User: A loop proline, next to a glycine, marks this site on a bacterial PemK/MazF family toxin.

The target is: MTSRSPSPPAPAPSCLPTSRRKPGPAPWVSTKARPGEVWFADLGLAAKNRPVLVLAVPNENDARSLVVVAPLTSQIRNLRGEVALGPLPWLPKLSAVNVQGLASFDPSYLARKMGQLDSRRLAAVKDALRDLLDL

The starting nanobody is: QVQLQESGGGLVQAGGSLRLSCAASAANFRYYDFGWYRQAPGKERAAAAAALVDGISGAADSVKGRFTISRDNAKNTVYLQMNSLKPEDTAVYYCAAFDVRTFSADYWGQGTQVTVSS

Co-folded model of the target and the binder:
Amino acid sequence: MTSRSPSPPAPAPSCLPTSRRKPGPAPWVSTKARPGEVWFADLGLAAKNRPVLVLAVPNENDARSLVVVAPLTSQIRNLRGEVALGPLPWLPKLSAVNVQGLASFDPSYLARKMGQLDSRRLAAVKDALRDLLDL
Amino acid sequence: QVQLQESGGGLVQAGGSLRLSCAASAANFRYYDFGWYRQAPGKERAAAAAALVDGISGAADSVKGRFTISRDNAKNTVYLQMNSLKPEDTAVYYCAAFDVRTFSADYWGQGTQVTVSS
Repeated sequence: MTSRSPSPPAPAPSCLPTSRRKPGPAPWVSTKARPGEVWFADLGLAAKNRPVLVLAVPNENDARSLVVVAPLTSQIRNLRGEVALGPLPWLPKLSAVNVQGLASFDPSYLARKMGQLDSRRLAAVKDALRDLLDL
Repeated sequence: QVQLQESGGGLVQAGGSLRLSCAASAANFRYYDFGWYRQAPGKERAAAAAALVDGISGAADSVKGRFTISRDNAKNTVYLQMNSLKPEDTAVYYCAAFDVRTFSADYWGQGTQVTVSS
């Protein structure tokens, strides 16, 4: 277990810029994120780009079309709300999901799919969210 | 709880091969995802390869096509076959195990040095 420098929390969730949505690929190509997937997010601001776990996606007819995510951190501090992921073939750094960094933004900020969590890891993250949110 | 012991490191010339072994304690081997990580001087520890309980495995992009991870459940051992070695592969290589039942513990070996001379 490594000692880490203190890190700031994830970027503020409510102040993302307006969407710069581009037309996606042809409709027959699946480009939509699904819950449980980890994507590299490109926020386009001074905010640090980083991998995020997708927790929720909008329904097709929702008026508010935002994804709900939790960021990954390679600065693992073993804090409440950190869920260690262990080794995954598609994850280059030992990482944890930081559920305290829960945020939402336009799906167009999801740049590249990195991989998908198995049901066991995703359940652990959901348990940590439940604890955080007192549900 | 698992104990991990790496072996197979050493000095090798560029272009050569090494096979690292990670012997794990016998109990509960099948409940662990395994990874090989490496750390060069002055650099962060980085993933080299992973082998999961469900049979999924793979190597990091930086070593894909050269490194292959395998696991032998009968021998409670994880291997890293490293081919076409380059000087930039010089690092301490660590075996890590992650208990897929708890997600609260990871276990590490002491590491084995790999040195690739030009």

How do they meet?

Advisor: All structures and binding outcomes here come from computation, and none is measured. That proline, target P87, contacts nanobody D33, Y37, A50 and F98. Nanobody D33 and E44 form salt bridges with target R121 and K93, respectively.

Mutated residues are always the nanobody's, and their contact partners are the target's. Each variant builds on the best design so far, and its mutations carry forward only if it ranks better.

User: What about F to Y at position 34, G to P at 35, A to G at 50 and V to P at 53?

Advisor: A50 rests on P87, L88 and P89, while F34 and G35 graze P87 and V53 grazes R120. The variant ranks far worse, with no reliable pose. Proline and glycine may disturb the nanobody's strands.

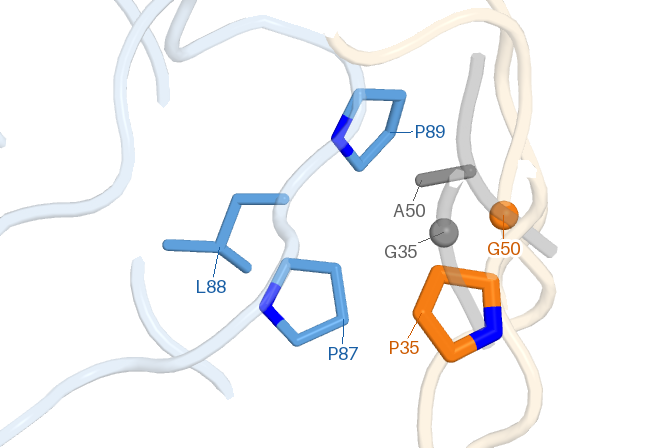
A to G at position 50 and G to P at 35 (old gray, new orange), with target P87, L88 and P89 (blue). These views use one predicted model apiece and draw its polar contacts as dashes; the text goes by what most predictions agree on, which may be fewer bonds.

User: And F to V at position 34, G to I at 58, F to S at 98 and F to W at 103?

Advisor: F98 covers A84 through P87, and F103 meets R120, R121 and A124. F34 skims P87, and G58 skims P89. Computed binding drops sharply and the pose is uncertain, perhaps partly because serine cannot replace the ring's packing.

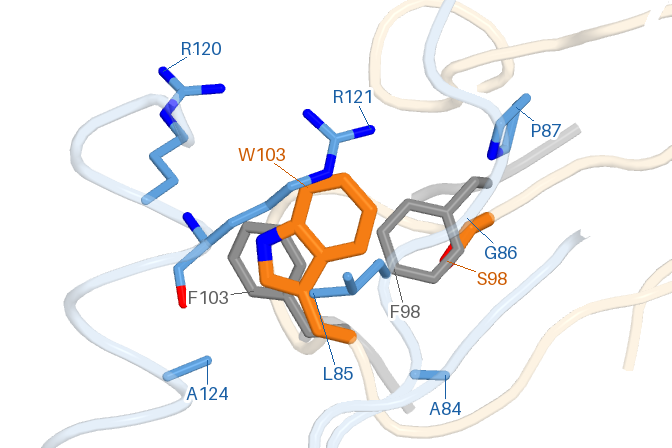
F to W at position 103 and F to S at 98, near target A84 and R121.

User: F to R at position 34, G to T at 35, S to N at 57 and A to P at 59?

Advisor: The first two originally brush P87, the others P89. This variant underperforms in silico. T35 packs against P87, but nanobody A50 loses P87 and L88, suggesting that added bulk displaces existing contacts.

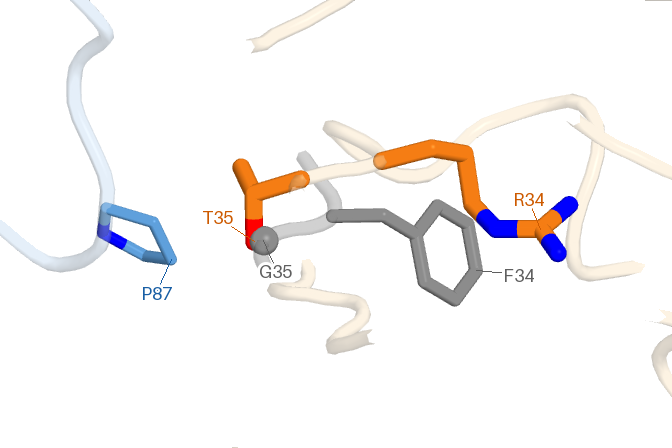
G to T at position 35 and F to R at 34, near target P87.

User: D to Y at position 33, A to G at 50 and F to S at 98?

Advisor: All three original residues touch P87, and D33 pairs with R121. Predicted affinity is much lower. No dependable pose emerges, plausibly because a salt bridge and loop packing disappear together.

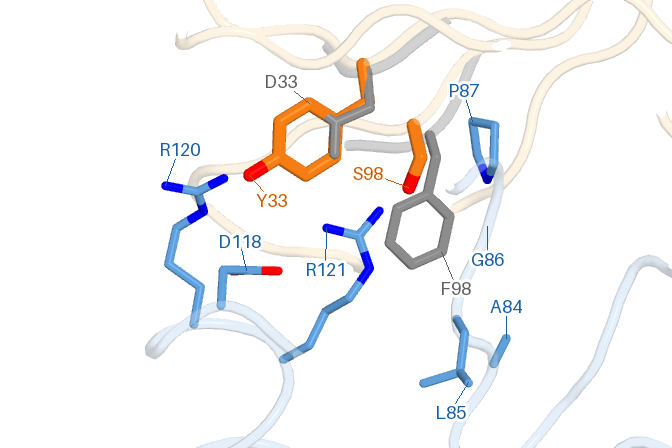
F to S at position 98 and D to Y at 33, overlaid on the earlier pose, near target P87 and R121.

User: How about F to Y at position 98, F to L at 103 and D to H at 106?

Advisor: In CDR3, F98 covers A84 through P87, F103 leans on the target helix, and D106 just reaches L94. The variant ranks better and becomes the best design so far. Y98 hydrogen-bonds to the backbone of A84, and H106 to that of G86 while contacting A84 and L94. L103 touches R120. Satisfying exposed backbone probably helps, though no mutation is isolated.

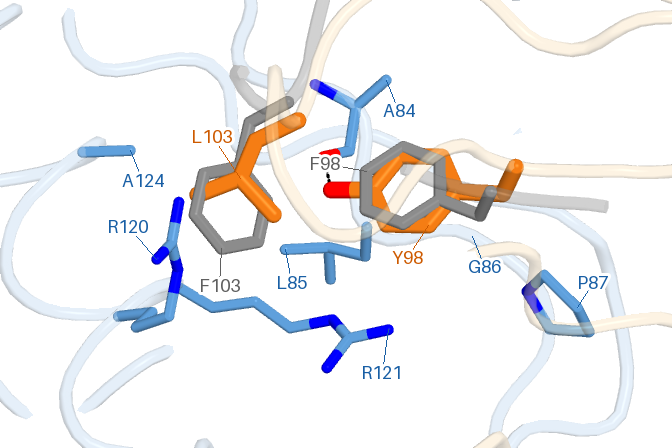
F to Y at position 98 and F to L at 103, near target A84 and R120.

User: What does G to F at position 58 do?

Advisor: This CDR2 glycine scarcely reaches P89. The mutation is predicted to be beneficial and is kept. F58 lies against P87, L88 and P89, likely because an aromatic face suits proline rings.

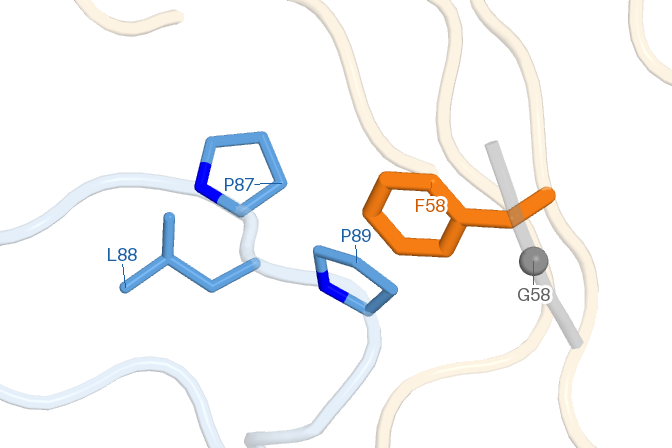
G to F at position 58, near target P87, L88 and P89.

User: V to A at position 53 and R to S at 101?

Advisor: V53 has no stable contact, and R101 hydrogen-bonds through its backbone to R120. Computed binding goes up, so both carry forward. S101 keeps that bond, A53 stays unengaged, and nanobody H106 gains I76. The contacts offer no clear explanation.

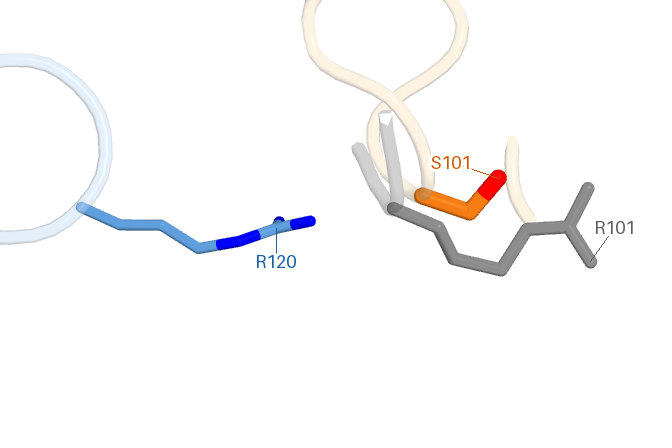
R to S at position 101, near target R120.

User: Y to V at position 98, V to Y at 100, L to Y at 103 and H to W at 106?

Advisor: Y98 bonds to A84, H106 to G86, and V100's backbone to R120, while L103 now touches R120 and R121. The variant outperforms in silico, becoming the best design so far.

Y103 spans A84, L85, R120, R121 and A124, pairing backbones with A84. W106 covers I76, A84, G86, P87 and L94, and hydrogen-bonds with N78 and the backbone of S95. Y100 meets R120, and V98 retains A84 and G86. The smaller valine may make room for the larger rings, but credit belongs to the set.

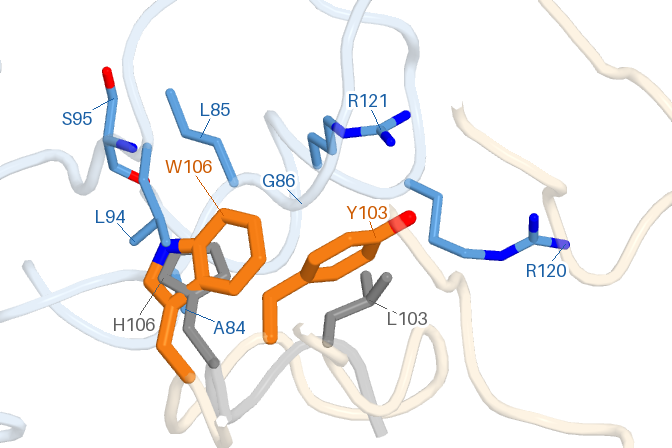
H to W at position 106 and L to Y at 103, near target A84, L94 and R121.

User: F to G at position 58, Y to W at 103 and A to P at 105?

Advisor: F58 covers P87 through P89, Y103 bridges strand and helix, and A105 touches N78. The set is predicted to be strongly deleterious. The pose shifts, G58 only grazes P89, W103 lacks the A84 bond, and P105 loses N78. Several anchors seem to loosen together.

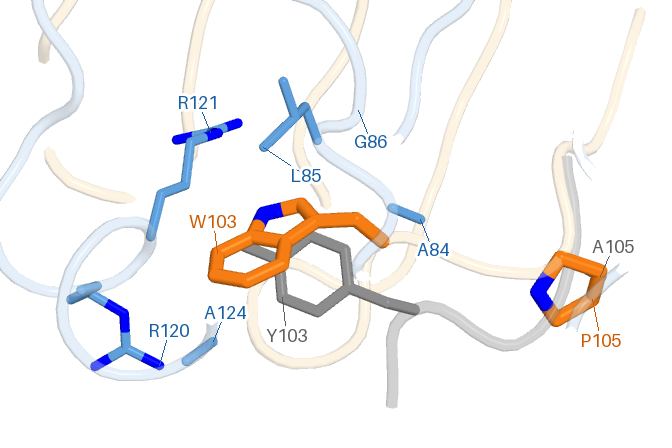
Y to W at position 103 and A to P at 105, old binder overlaid on the new pose, near target A84 and R121.

User: And those same mutations plus W to P at position 106?

Advisor: W106 sits among I76, P87 and L94. Again the variant ranks far worse than the best design so far. In a shifted pose, P106 keeps only L94 and W103 only A124, so lost packing is a likely cause.

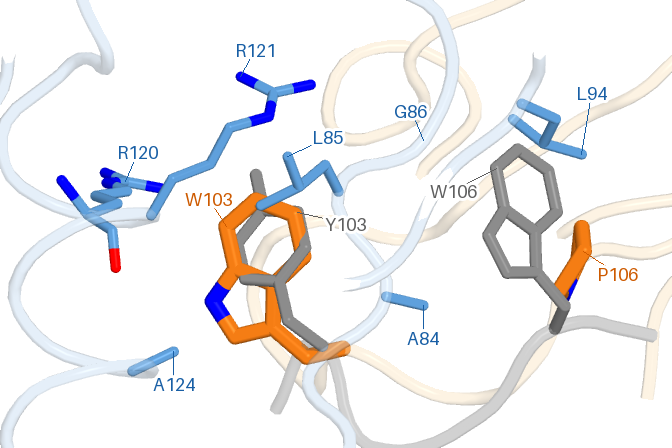
Y to W at position 103 and W to P at 106, near target L94 and A124.

User: Y to V at position 100, T to Y at 102, Y to F at 103 and W to P at 106?

Advisor: Y100 touches R120, T102 skims A124, and Y103 and W106 share A84. Computed binding falls steeply. F103 preserves the backbone bond, but V100 and Y102 hardly engage, and P106 retains just I76 and L94. Losing tryptophan's surface and hydrogen bonds probably contributes.

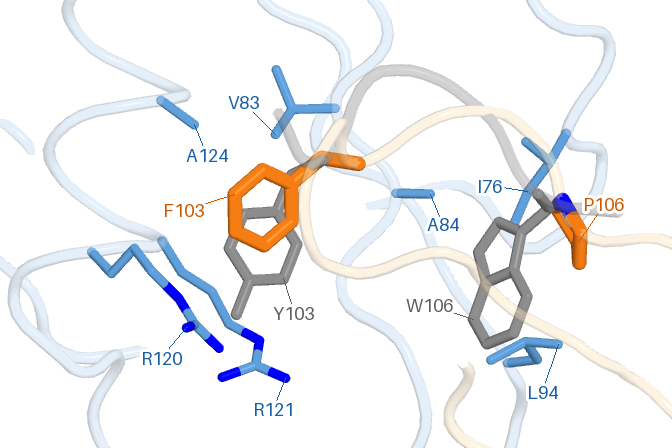
Y to F at position 103 and W to P at 106, near target I76, A84 and L94.

User: F to I at position 58, Y to D at 103 and W to F at 106?

Advisor: These rings cover the proline loop, the helix and the L94 patch, respectively. Predicted affinity is far lower, with no trustworthy pose. Despite the nearby target arginines, aspartate apparently cannot offset the reduced packing.

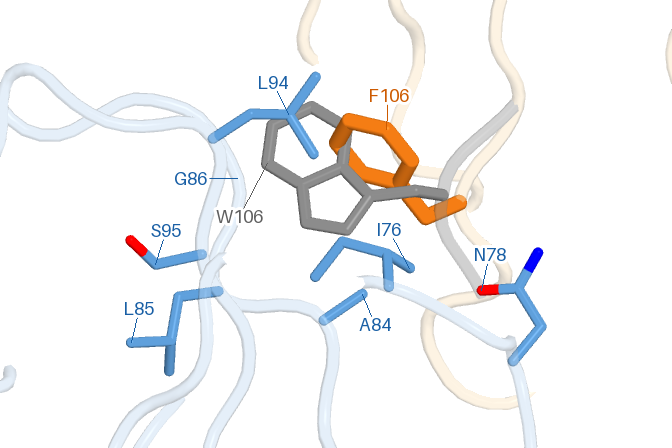
W to F at position 106, overlaid on the earlier pose, near target I76 and L94.

User: G to T at position 35 and A to M at 96?

Advisor: G35 lightly touches P87, as A96 does L94. The variant underperforms badly in silico and cannot be placed reliably. There may be little room at these positions.

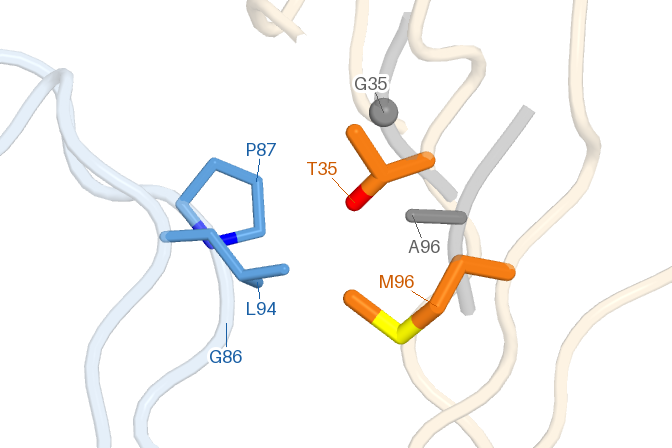
G to T at position 35 and A to M at 96, near target P87 and L94.

User: F to L at position 58 and Y to F at 103?

Advisor: F58 spans P87 through P89, and Y103 reaches A84, L85 and the helix. The pair ranks far worse. L58 holds only P89, F103 loses packing against A84 and L85, and framework hydrogen bonds to target S74 and P92 vanish. Even conservative mutations may unsettle distant contacts, though either could be responsible.

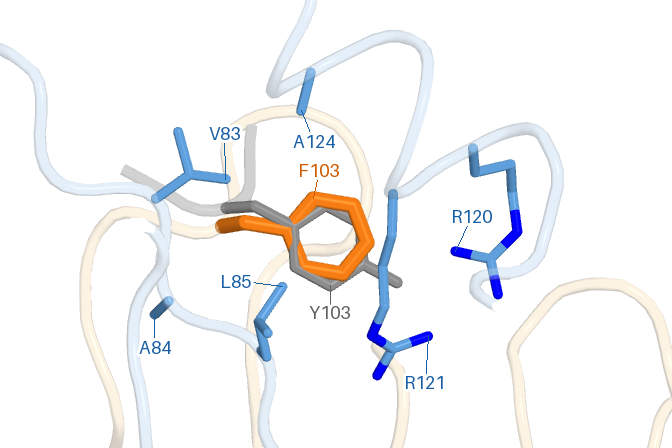
Y to F at position 103, near target A84, L85 and R121.

User: V to Y at position 98, Y to S at 103, A to G at 105 and W to N at 106?

Advisor: V98, Y103 and W106 surround A84, while A105 meets N78. Computed binding goes down markedly. Y98 and N106 hydrogen-bond to target backbone, but S103 and G105 make only glancing contact. Those bonds apparently cannot replace the lost packing.

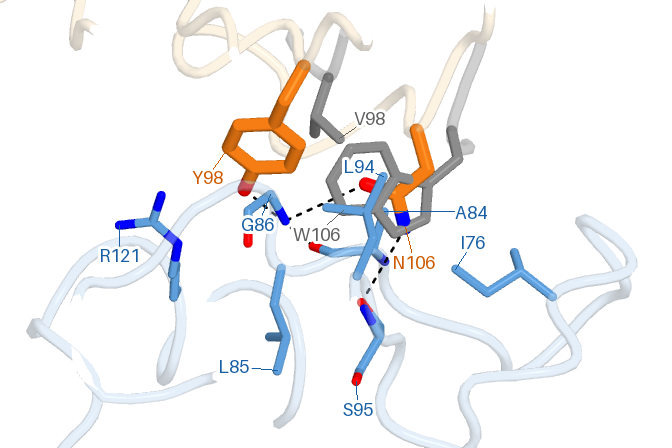
W to N at position 106 and V to Y at 98, near target A84, G86 and S95.

User: F to I at position 34, G to R at 35 and A to Y at 96?

Advisor: F34 and G35 brush P87, and A96 brushes L94. Predicted affinity is much lower. The nanobody adopts a different pose, with Y96 against target P23, perhaps because bulky residues obstruct the original fit.

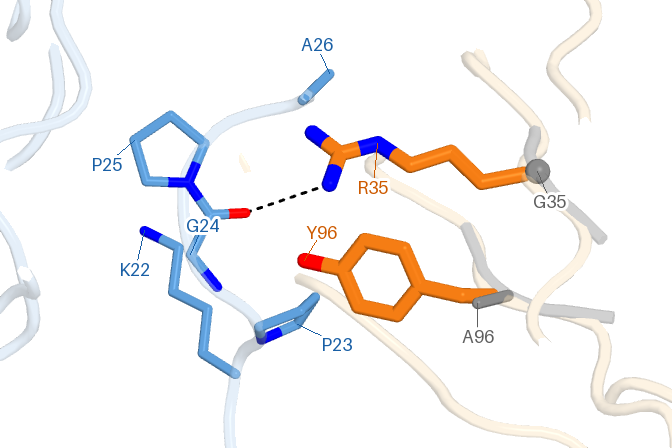
G to R at position 35 and A to Y at 96, old binder overlaid on the new pose, near target P23.

User: Which design is best overall?

Advisor: The one carrying A53, F58, V98, Y100, S101, Y103 and W106, which ranks far better than the start.

Its sequence is: QVQLQESGGGLVQAGGSLRLSCAASAANFRYYDFGWYRQAPGKERAAAAAALADGISFAADSVKGRFTISRDNAKNTVYLQMNSLKPEDTAVYYCAAVDYSTYSAWYWGQGTQVTVSS

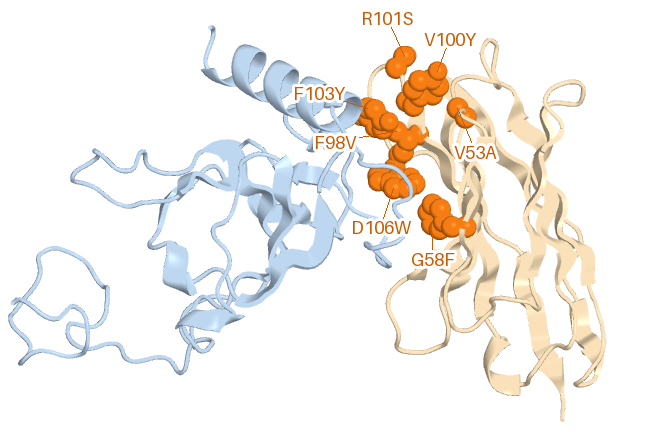
The final complex, target pale blue and nanobody pale orange, with mutated side chains as orange spheres.

User: What does this target want from a binder?

Advisor: The predictions favor aromatic packing supported by backbone hydrogen bonds: phenylalanine at nanobody position 58 against the target's proline loop, tyrosine at 103 between target A84 and the helix, and tryptophan at 106 over target I76 and L94, with a compact valine at 98. Only F58 is tested alone. Nanobody D33 and E44 supply acidic partners for target R121 and K93. With the caution that these mutations come in groups, the predictions argue against shrinking those rings, putting tryptophan at 103 or proline at 105 or 106, and enlarging nanobody G35 or A96.